# Substitutions in a minibinder against a Tolumonas putative acetyltransferase

The target is a putative acetyltransferase from Tolumonas.

Target sequence: MVIRRSEPQDMPQLTAIWLQASLHADEFLPAATWWHRQESMRKQLECGTEVWVADDENHVVGFVALNANELLELYVEPANYNQHLAEELLNFAKQHHPVLYHRACAEHADEIEFYQKQGFRIKEAHKHPVWQLEEYWMECRSA

Starting binder sequence: QERLKRQLRVLLEDAEEFKEYFEKNGSEEDYMQAYYVLKVFEELYKKKSKEPNTDPEILKLLQKIIDIFREILKEYEEKKEDEDSQ

Here is the predicted structure of the unmutated complex.
């Protein structure tokens, strides 16, 4: 298993990983269709969004996406759900970013606990005016 | 299970819309997308069919979605085979 920079041909696998993880967790899916998400990701890559993939013998099993120092997305295939793969991707991001931020929905307790165990701390809490859901702004500073 | 059924109904409509799009504009990248997405729904179907309390409607919705993607793959593969024969 190798962590490498994402390539354009990875896009179908990244979208599928996101969909699989979302359905596995029984979490809310955005209103936008999954195949339109692929277009959004492509535009992000064209604008320089940093995406790293975990490649296991030509099979992408997880990815992390960052914009500057904000961790936007971290997804792994449910069949590889253990803290090691997600932790490995996050540690990779930390090595390249002395300060990382992440926005998490307050209702996603397992997600928040994961990031807290990885050294993130809640810095601010904001209620989203449209969704009326509380959002945490989390920060991790690496030594 | 009610949230999953709502999600699957949306995803079924998405799959029908994608098939219509794919017939007119489908690329090899769109085919690969359909290939990987099909695997997601097949795995979910397998998982849910093993759980004793699964709502039968979930399996029906999953089967409809799976059938759409299998048709997309089949039609593209047949089209590509015909092109290779010429």
């Amino acid at each position: 298993m190798v962590i490498r920079r994402s390539e354009p041909q990875d896009m179908p696998q990244l979208t599928a990983i996101w969909l699989q993880a979302s359905l596995h967790a029984d979490e809310f899916l955005p209103a936008a269709t999954w195949w339109h998400r692929q277009e959004s990701m492509r535009k992000q890559l064209e604008c320089g969004t940093e995406v790293w993939v975990a490649d296991d013998e030509n099979h992408v099993v997880g990815f992390v996406a960052l914009n500057a120092n904000e961790l936007l997305e971290l997804y792994v295939e449910p069949a590889n759900y253990n803290q090691h793969l997600a932790e490995e991707l996050l540690n990779f991001a930390k090595q390249h970013h002395p300060v990382l931020y992440h926005r998490a929905c307050a209702e996603h307790a397992d997600e928040i606990e994961f990031y807290q165990k990885q050294g993130f701390r809640i810095k601010e809490a904001h209620k989203h005016p449209v969704w009326q859901l509380e959002e945490y702004w989390m920060e991790c500073r690496s030594a | 299970q009610e949230r999953l059924k709502r999600q699957l109904r949306v995803l079924l409509e998405d799959a029908e819309e994608f098939k219509e799009y794919f017939e007119k504009n489908g690329s090899e990248e769109d085919y690969m997308q359909a290939y990987y997405v099909l695997k997601v729904f097949e795995e979910l179907y397998k998982k849910k069919s093993k759980e004793p309390n699964t709502d039968p409607e979930i399996l029906k919705l999953l089967q409809k979605i799976i059938d759409i993607f299998r048709e997309i793959l089949k039609e593209y593969e047949e089209k590509k085979e015909d092109e290779d024969s010429q």

Every structure and outcome here is a computed prediction, and binding has not been measured.

## E17A

Problem: What happens when E17A shortens a glutamate in the binder's first helix?

Solution: The substitution is predicted to be neutral. Glu17 only grazes the target's Thr33 and Trp35, and alanine still brushes Trp35, so the carboxylate seems to contribute little. The starting design remains the incumbent, the best design so far.

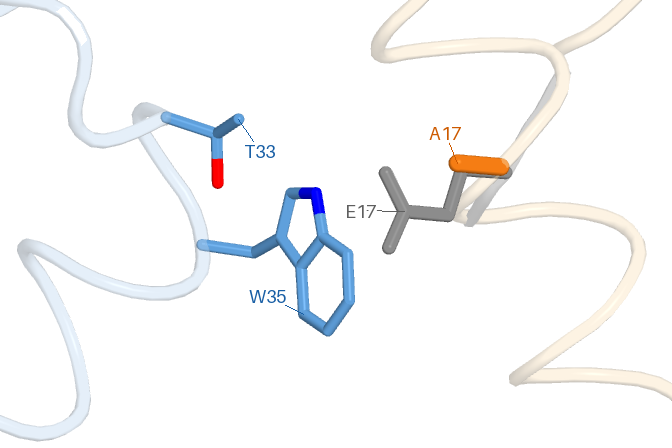
E17A beside target Thr33 and Trp35, with the old side chain gray, the new one orange and target residues blue. Here and below, any dashes link polar atoms that lie close in one sampled model; the description keeps to bonds found in a majority of the models.

## F18V

Problem: How does F18V, which trades a ring for a small branched side chain in helix 1, fare?

Solution: It is predicted to be damaging and is dropped. Phe18 lies against the target's Trp34 and Trp35, whereas valine reaches only Trp35. Other binder residues pick up contacts with these tryptophans, but apparently cannot replace a broad aromatic face.

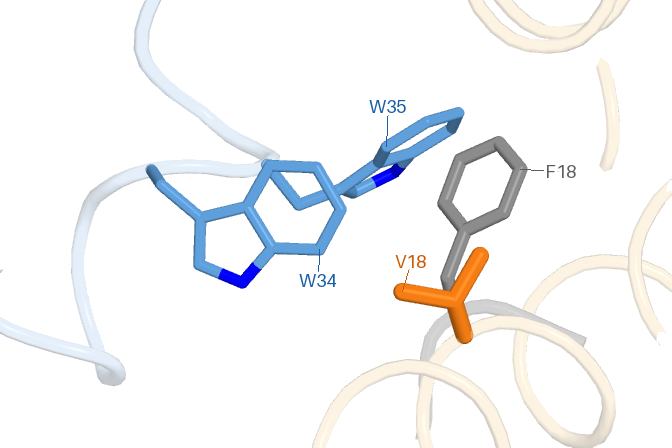
F18V with target Trp34 and Trp35.

## Y21P

Problem: What does Y21P do by placing proline in helix 1?

Solution: The predicted effect is harmful, so Tyr21 stays. The tyrosine rests on target Trp35, while proline makes no lasting contact with the target. Proline also lacks the backbone hydrogen-bond donor that a helix uses, so distortion may add to the loss.

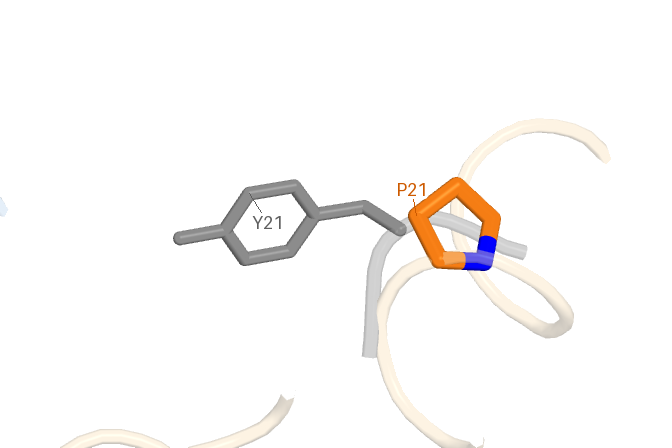
Y21P, with the old binder laid onto the new pose and no target residue near enough to draw.

## Q33L

Problem: What follows when Q33L makes a polar position in helix 2 hydrophobic?

Solution: This variant is predicted to be advantageous and becomes the incumbent. Gln33 hydrogen-bonds to the backbone of target Pro12 and sits among Pro12, Thr15, Trp34 and Gln38. Leucine gives up the bond, keeps those neighbours and adds Trp35. Elsewhere, binder Leu11 gains contact with target Trp34. The site is largely nonpolar, so burying leucine probably costs less than stripping water from an amide.

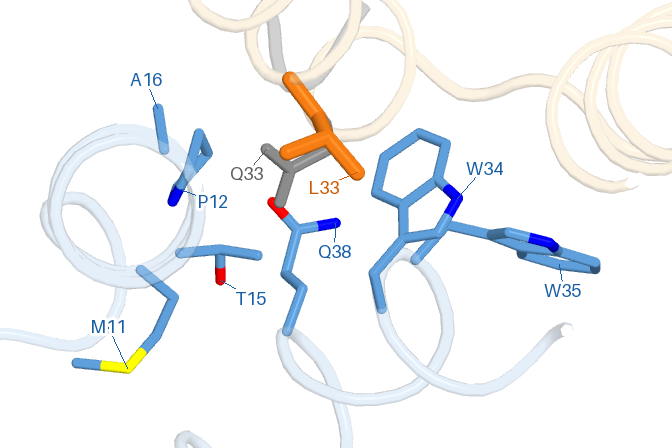
Q33L amid target Pro12, Thr15, Trp34, Trp35 and Gln38.

## Y21L

Problem: With Leu33 carried forward, what is the effect of Y21L in helix 1?

Solution: It is predicted to be deleterious, and the incumbent stands. Leucine only skims target Trp35, where tyrosine makes full contact. Since leucine suits a helix well, the missing aromatic ring is the simplest explanation covering both this variant and the proline.

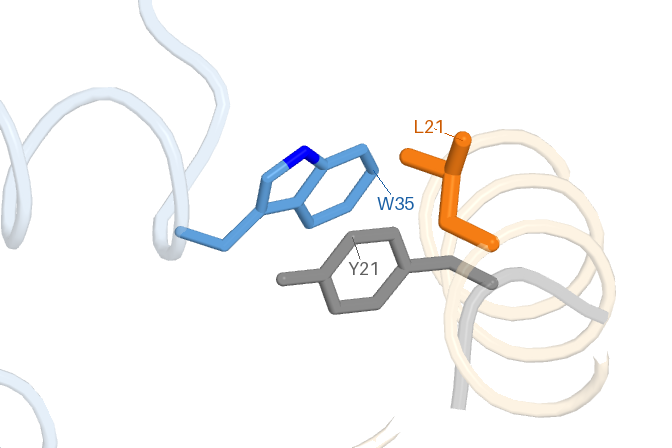
Y21L next to target Trp35.

## V10I

Problem: How does the binder respond to V10I, which adds a carbon to a helix 1 side chain?

Solution: The change is predicted to be tolerated, without gain, so Val10 remains. Both residues touch target Ala31, and the extra carbon finds no new partner, which may be why it matters so little.

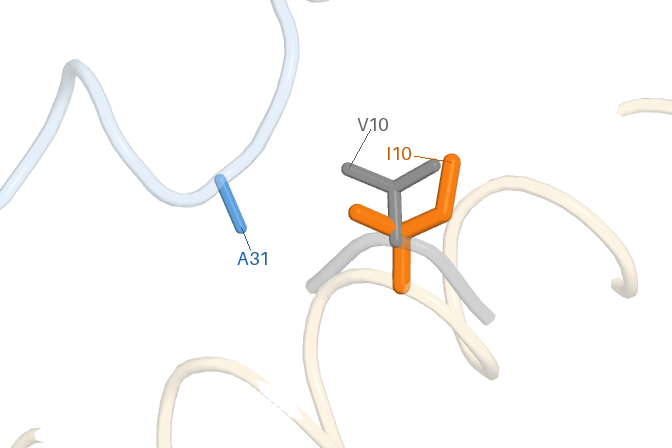
V10I beside target Ala31.

## F18V alongside Leu33

Problem: What does F18V in helix 1 do now that the binder carries Leu33?

Solution: It is again predicted to be damaging and is not kept. Here both phenylalanine and valine contact target Trp35, so their partners alone do not explain the result. Valine plausibly covers less of the indole ring.

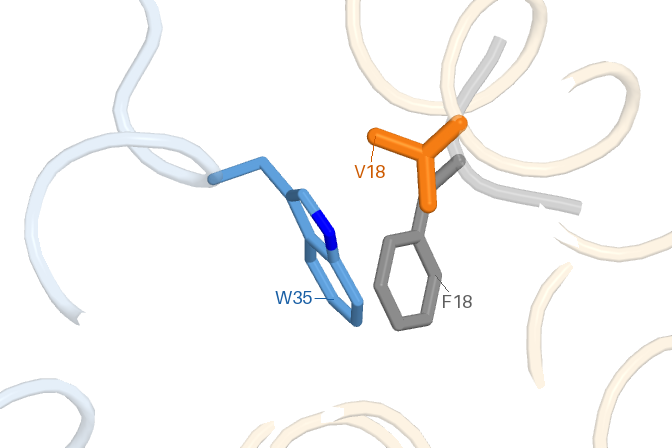
F18V with target Trp35.

## F18K

Problem: What if F18K puts a long, positively charged side chain at the same position?

Solution: Lysine is predicted to be harmful, and Phe18 stays. It still reaches target Trp35, but binder Leu11 and Asp14 lose packing against target Trp34. Like valine, a flexible lysine appears to be a poor replacement for a flat ring beside these tryptophans.

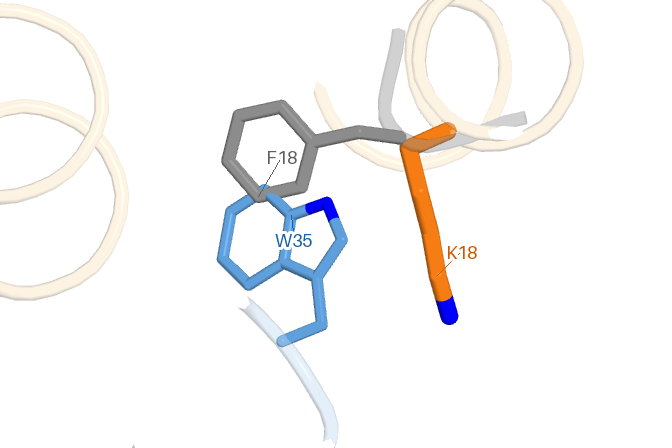
F18K against target Trp35.

## L11M

Problem: How does L11M, exchanging one hydrophobic residue for another in helix 1, turn out?

Solution: The variant is predicted to be deleterious and is set aside. Leu11 touches the target's Leu23, Leu29 and Trp34. Methionine keeps both leucines and reaches Leu19, but leaves Trp34. That exchange, or the cost of ordering a more flexible chain, could account for the decline.

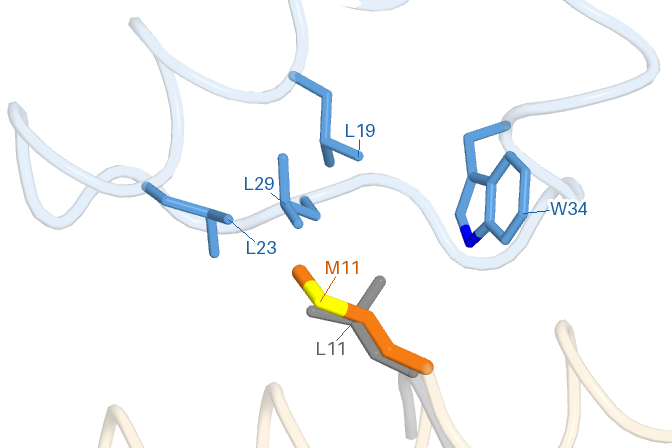
L11M among target Leu19, Leu23, Leu29 and Trp34.

## L33M

Problem: What does the same exchange, L33M, do in helix 2?

Solution: It is predicted to be damaging, so Leu33 is retained. Methionine meets the same target residues: Pro12, Thr15, Trp34, Trp35 and Gln38. A hydrogen bond from binder Asp30 to target Gln38 disappears, but the contacts offer no firm explanation. Leucine's compact, branched shape may simply fit better.

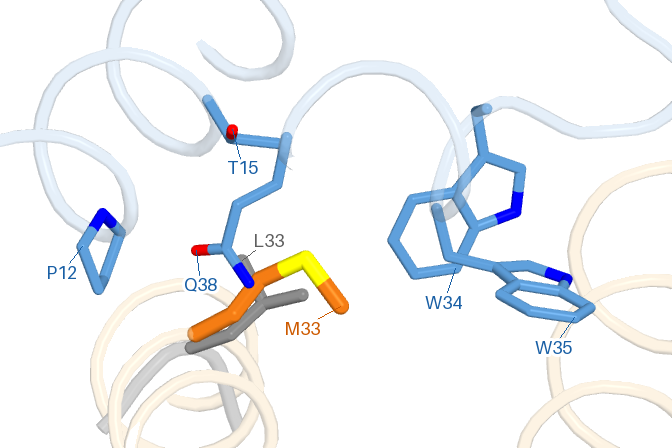
L33M surrounded by target Pro12, Thr15, Trp34, Trp35 and Gln38.

## V37F

Problem: What comes of V37F, which introduces a large ring into helix 2?

Solution: The prediction is that it is harmful, and Val37 stays. Valine sits against target Leu19 and Trp34. Phenylalanine also reaches Thr15 and Ala16, yet binder Leu33 loses its contact with Trp34. The ring may crowd an already filled site, where touching more residues need not mean a better fit.

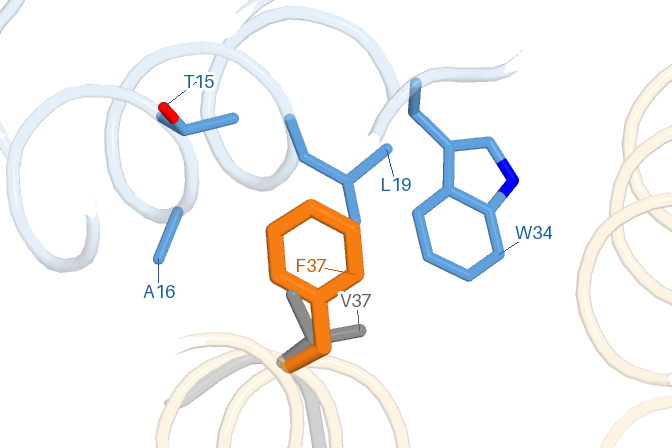
V37F with target Thr15, Ala16, Leu19 and Trp34.

## V40N

Problem: How does V40N, placing a small amide in helix 2, compare with the incumbent?

Solution: It is predicted to be severely deleterious and is discarded. Val40 contacts target Ala16 and Gln20, while asparagine keeps only Gln20. Neighbouring binder Phe41 also shifts from target Leu19 to Leu23. Asparagine gains no hydrogen bond to the target and favors helices only weakly, so it probably leaves a polar group unrewarded on a nonpolar patch.

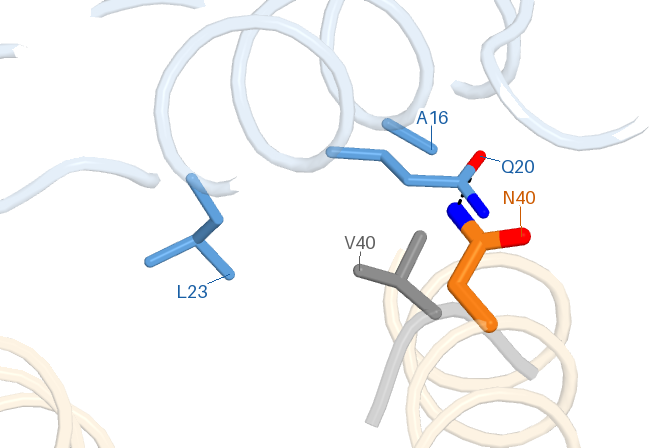
V40N near target Ala16, Gln20 and Leu23.

## D14Y

Problem: What happens when D14Y replaces a short acid in helix 1 with an aromatic residue?

Solution: The substitution is predicted to be harmless but no improvement, leaving the incumbent unchanged. Asp14 hydrogen-bonds to target Trp34 and the backbone of Ala32. Tyrosine forgoes both bonds and leans on Thr33 and Trp34, while binder Ala15 and Phe41 gain contact with Trp34 and Val37 loses it. New packing seems roughly to offset the losses.

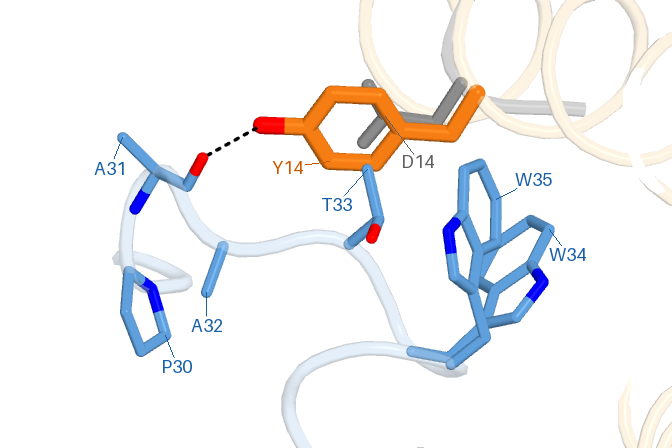
D14Y beside the target stretch from Pro30 to Trp35.

## M32Q

Problem: What is the result of M32Q, a polar replacement of similar length in helix 2?

Solution: This variant is predicted to be neutral and is not carried forward. Either side chain lies against target Pro12, suggesting that glutamine's methylene groups supply what this contact needs.

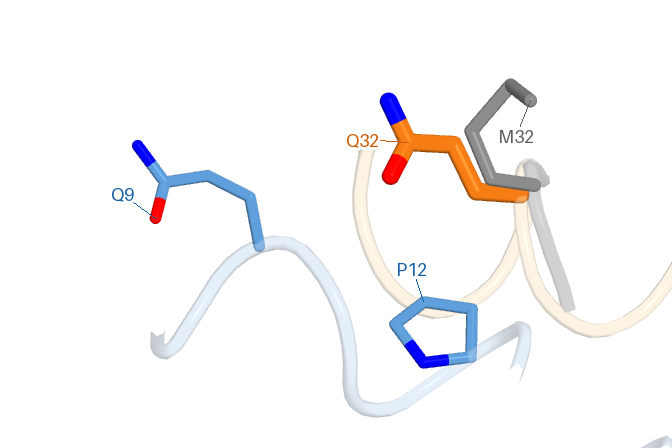
M32Q with target Gln9 and Pro12.

## D14S

Problem: How does the design fare when D14S puts a small hydroxyl side chain in helix 1?

Solution: Serine is predicted to be beneficial, and this variant takes over as the incumbent. It loses aspartate's hydrogen bond to the backbone of target Ala32, but still touches that residue and still bonds to Trp34. Binder Phe41 also gains contact with target Leu23. A likely advantage is keeping the tryptophan bond without partly burying a charge.

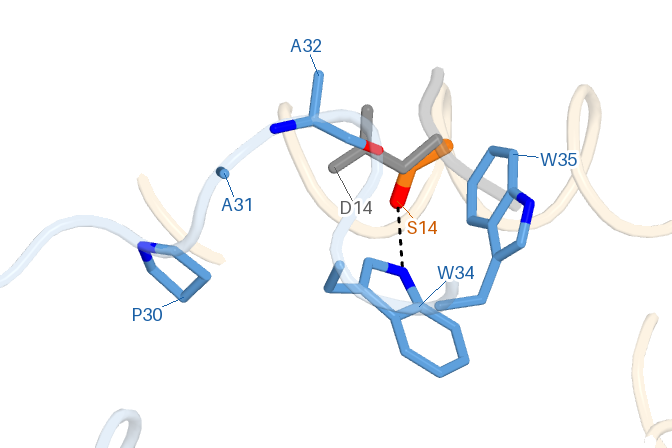
D14S near target Pro30, Ala31, Ala32, Trp34 and Trp35.

## S14E

Problem: What does S14E do by putting a longer acid at this position?

Solution: It is predicted to be deleterious, so Ser14 remains. Glutamate lies against target Thr33 and Trp34, but lacks serine's Ala32 contact and hydrogen bond to Trp34. Binder Glu17 also loses its packing with target Trp35. Tyrosine lacks the bond too, but offers a broad ring, whereas glutamate appears to bring charge with little compensation.

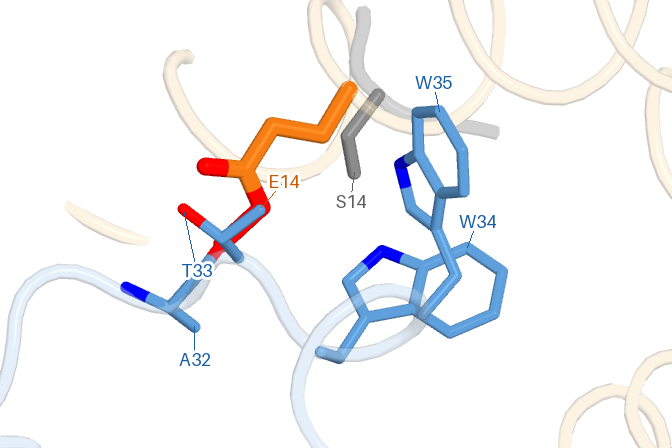
S14E with target Ala32, Thr33, Trp34 and Trp35.

## D30E

Problem: What follows when D30E lengthens an acidic side chain in helix 2?

Solution: The change is predicted to be tolerated, with no gain, and the incumbent holds. Asp30 hydrogen-bonds to target Gln38, which glutamate scarcely reaches, while binder Tyr21 gains contact with target His36. Either the bond is worth little or the new contact balances it.

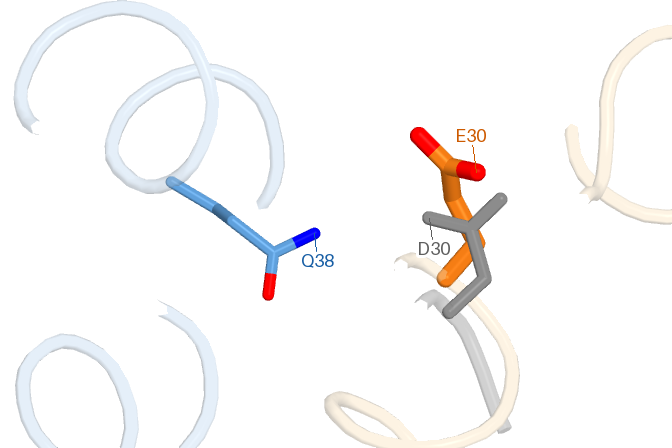
D30E beside target Gln38.

## The final design: Q33L and D14S

The best design overall carries Q33L and D14S. Together they are predicted to be highly advantageous relative to the start, and the interface is modelled with confidence.

Final binder sequence: QERLKRQLRVLLESAEEFKEYFEKNGSEEDYMLAYYVLKVFEELYKKKSKEPNTDPEILKLLQKIIDIFREILKEYEEKKEDEDSQ

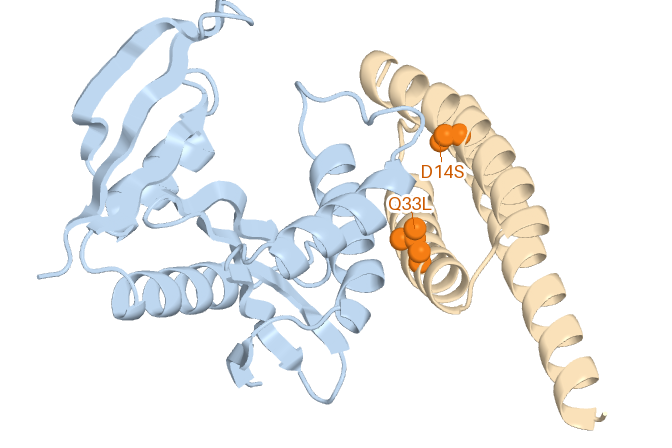
The whole final complex, with the target pale blue, the binder pale orange and the Q33L and D14S side chains as orange spheres.

## What this target wants from a binder

The predictions favor close nonpolar packing around the target's Trp34 and Trp35 and along its helix from Pro12 to Leu23. On binder helix 2, that means leucine at 33 over glutamine or methionine, and compact valines at 37 and 40. On helix 1, it means leucine at 11, aromatic rings at 18 and 21 against target Trp35, and a small, uncharged serine at 14 that hydrogen-bonds to target Trp34.

The final model also places binder Tyr36 on target Pro12 and Gln13, binder Phe41 on target Leu19 and Leu23, and binder Phe69 on target Trp34, with a salt bridge from binder Glu29 to target Arg42. No variant tests these binder positions. Positions 10, 17, 30 and 32 each accept the one alternative tried.

The predictions argue against removing the rings at 18 and 21, replacing Leu11 or Leu33 with methionine, enlarging Val37 to phenylalanine or exchanging Ser14 for glutamate. They argue most strongly against a polar asparagine in place of Val40.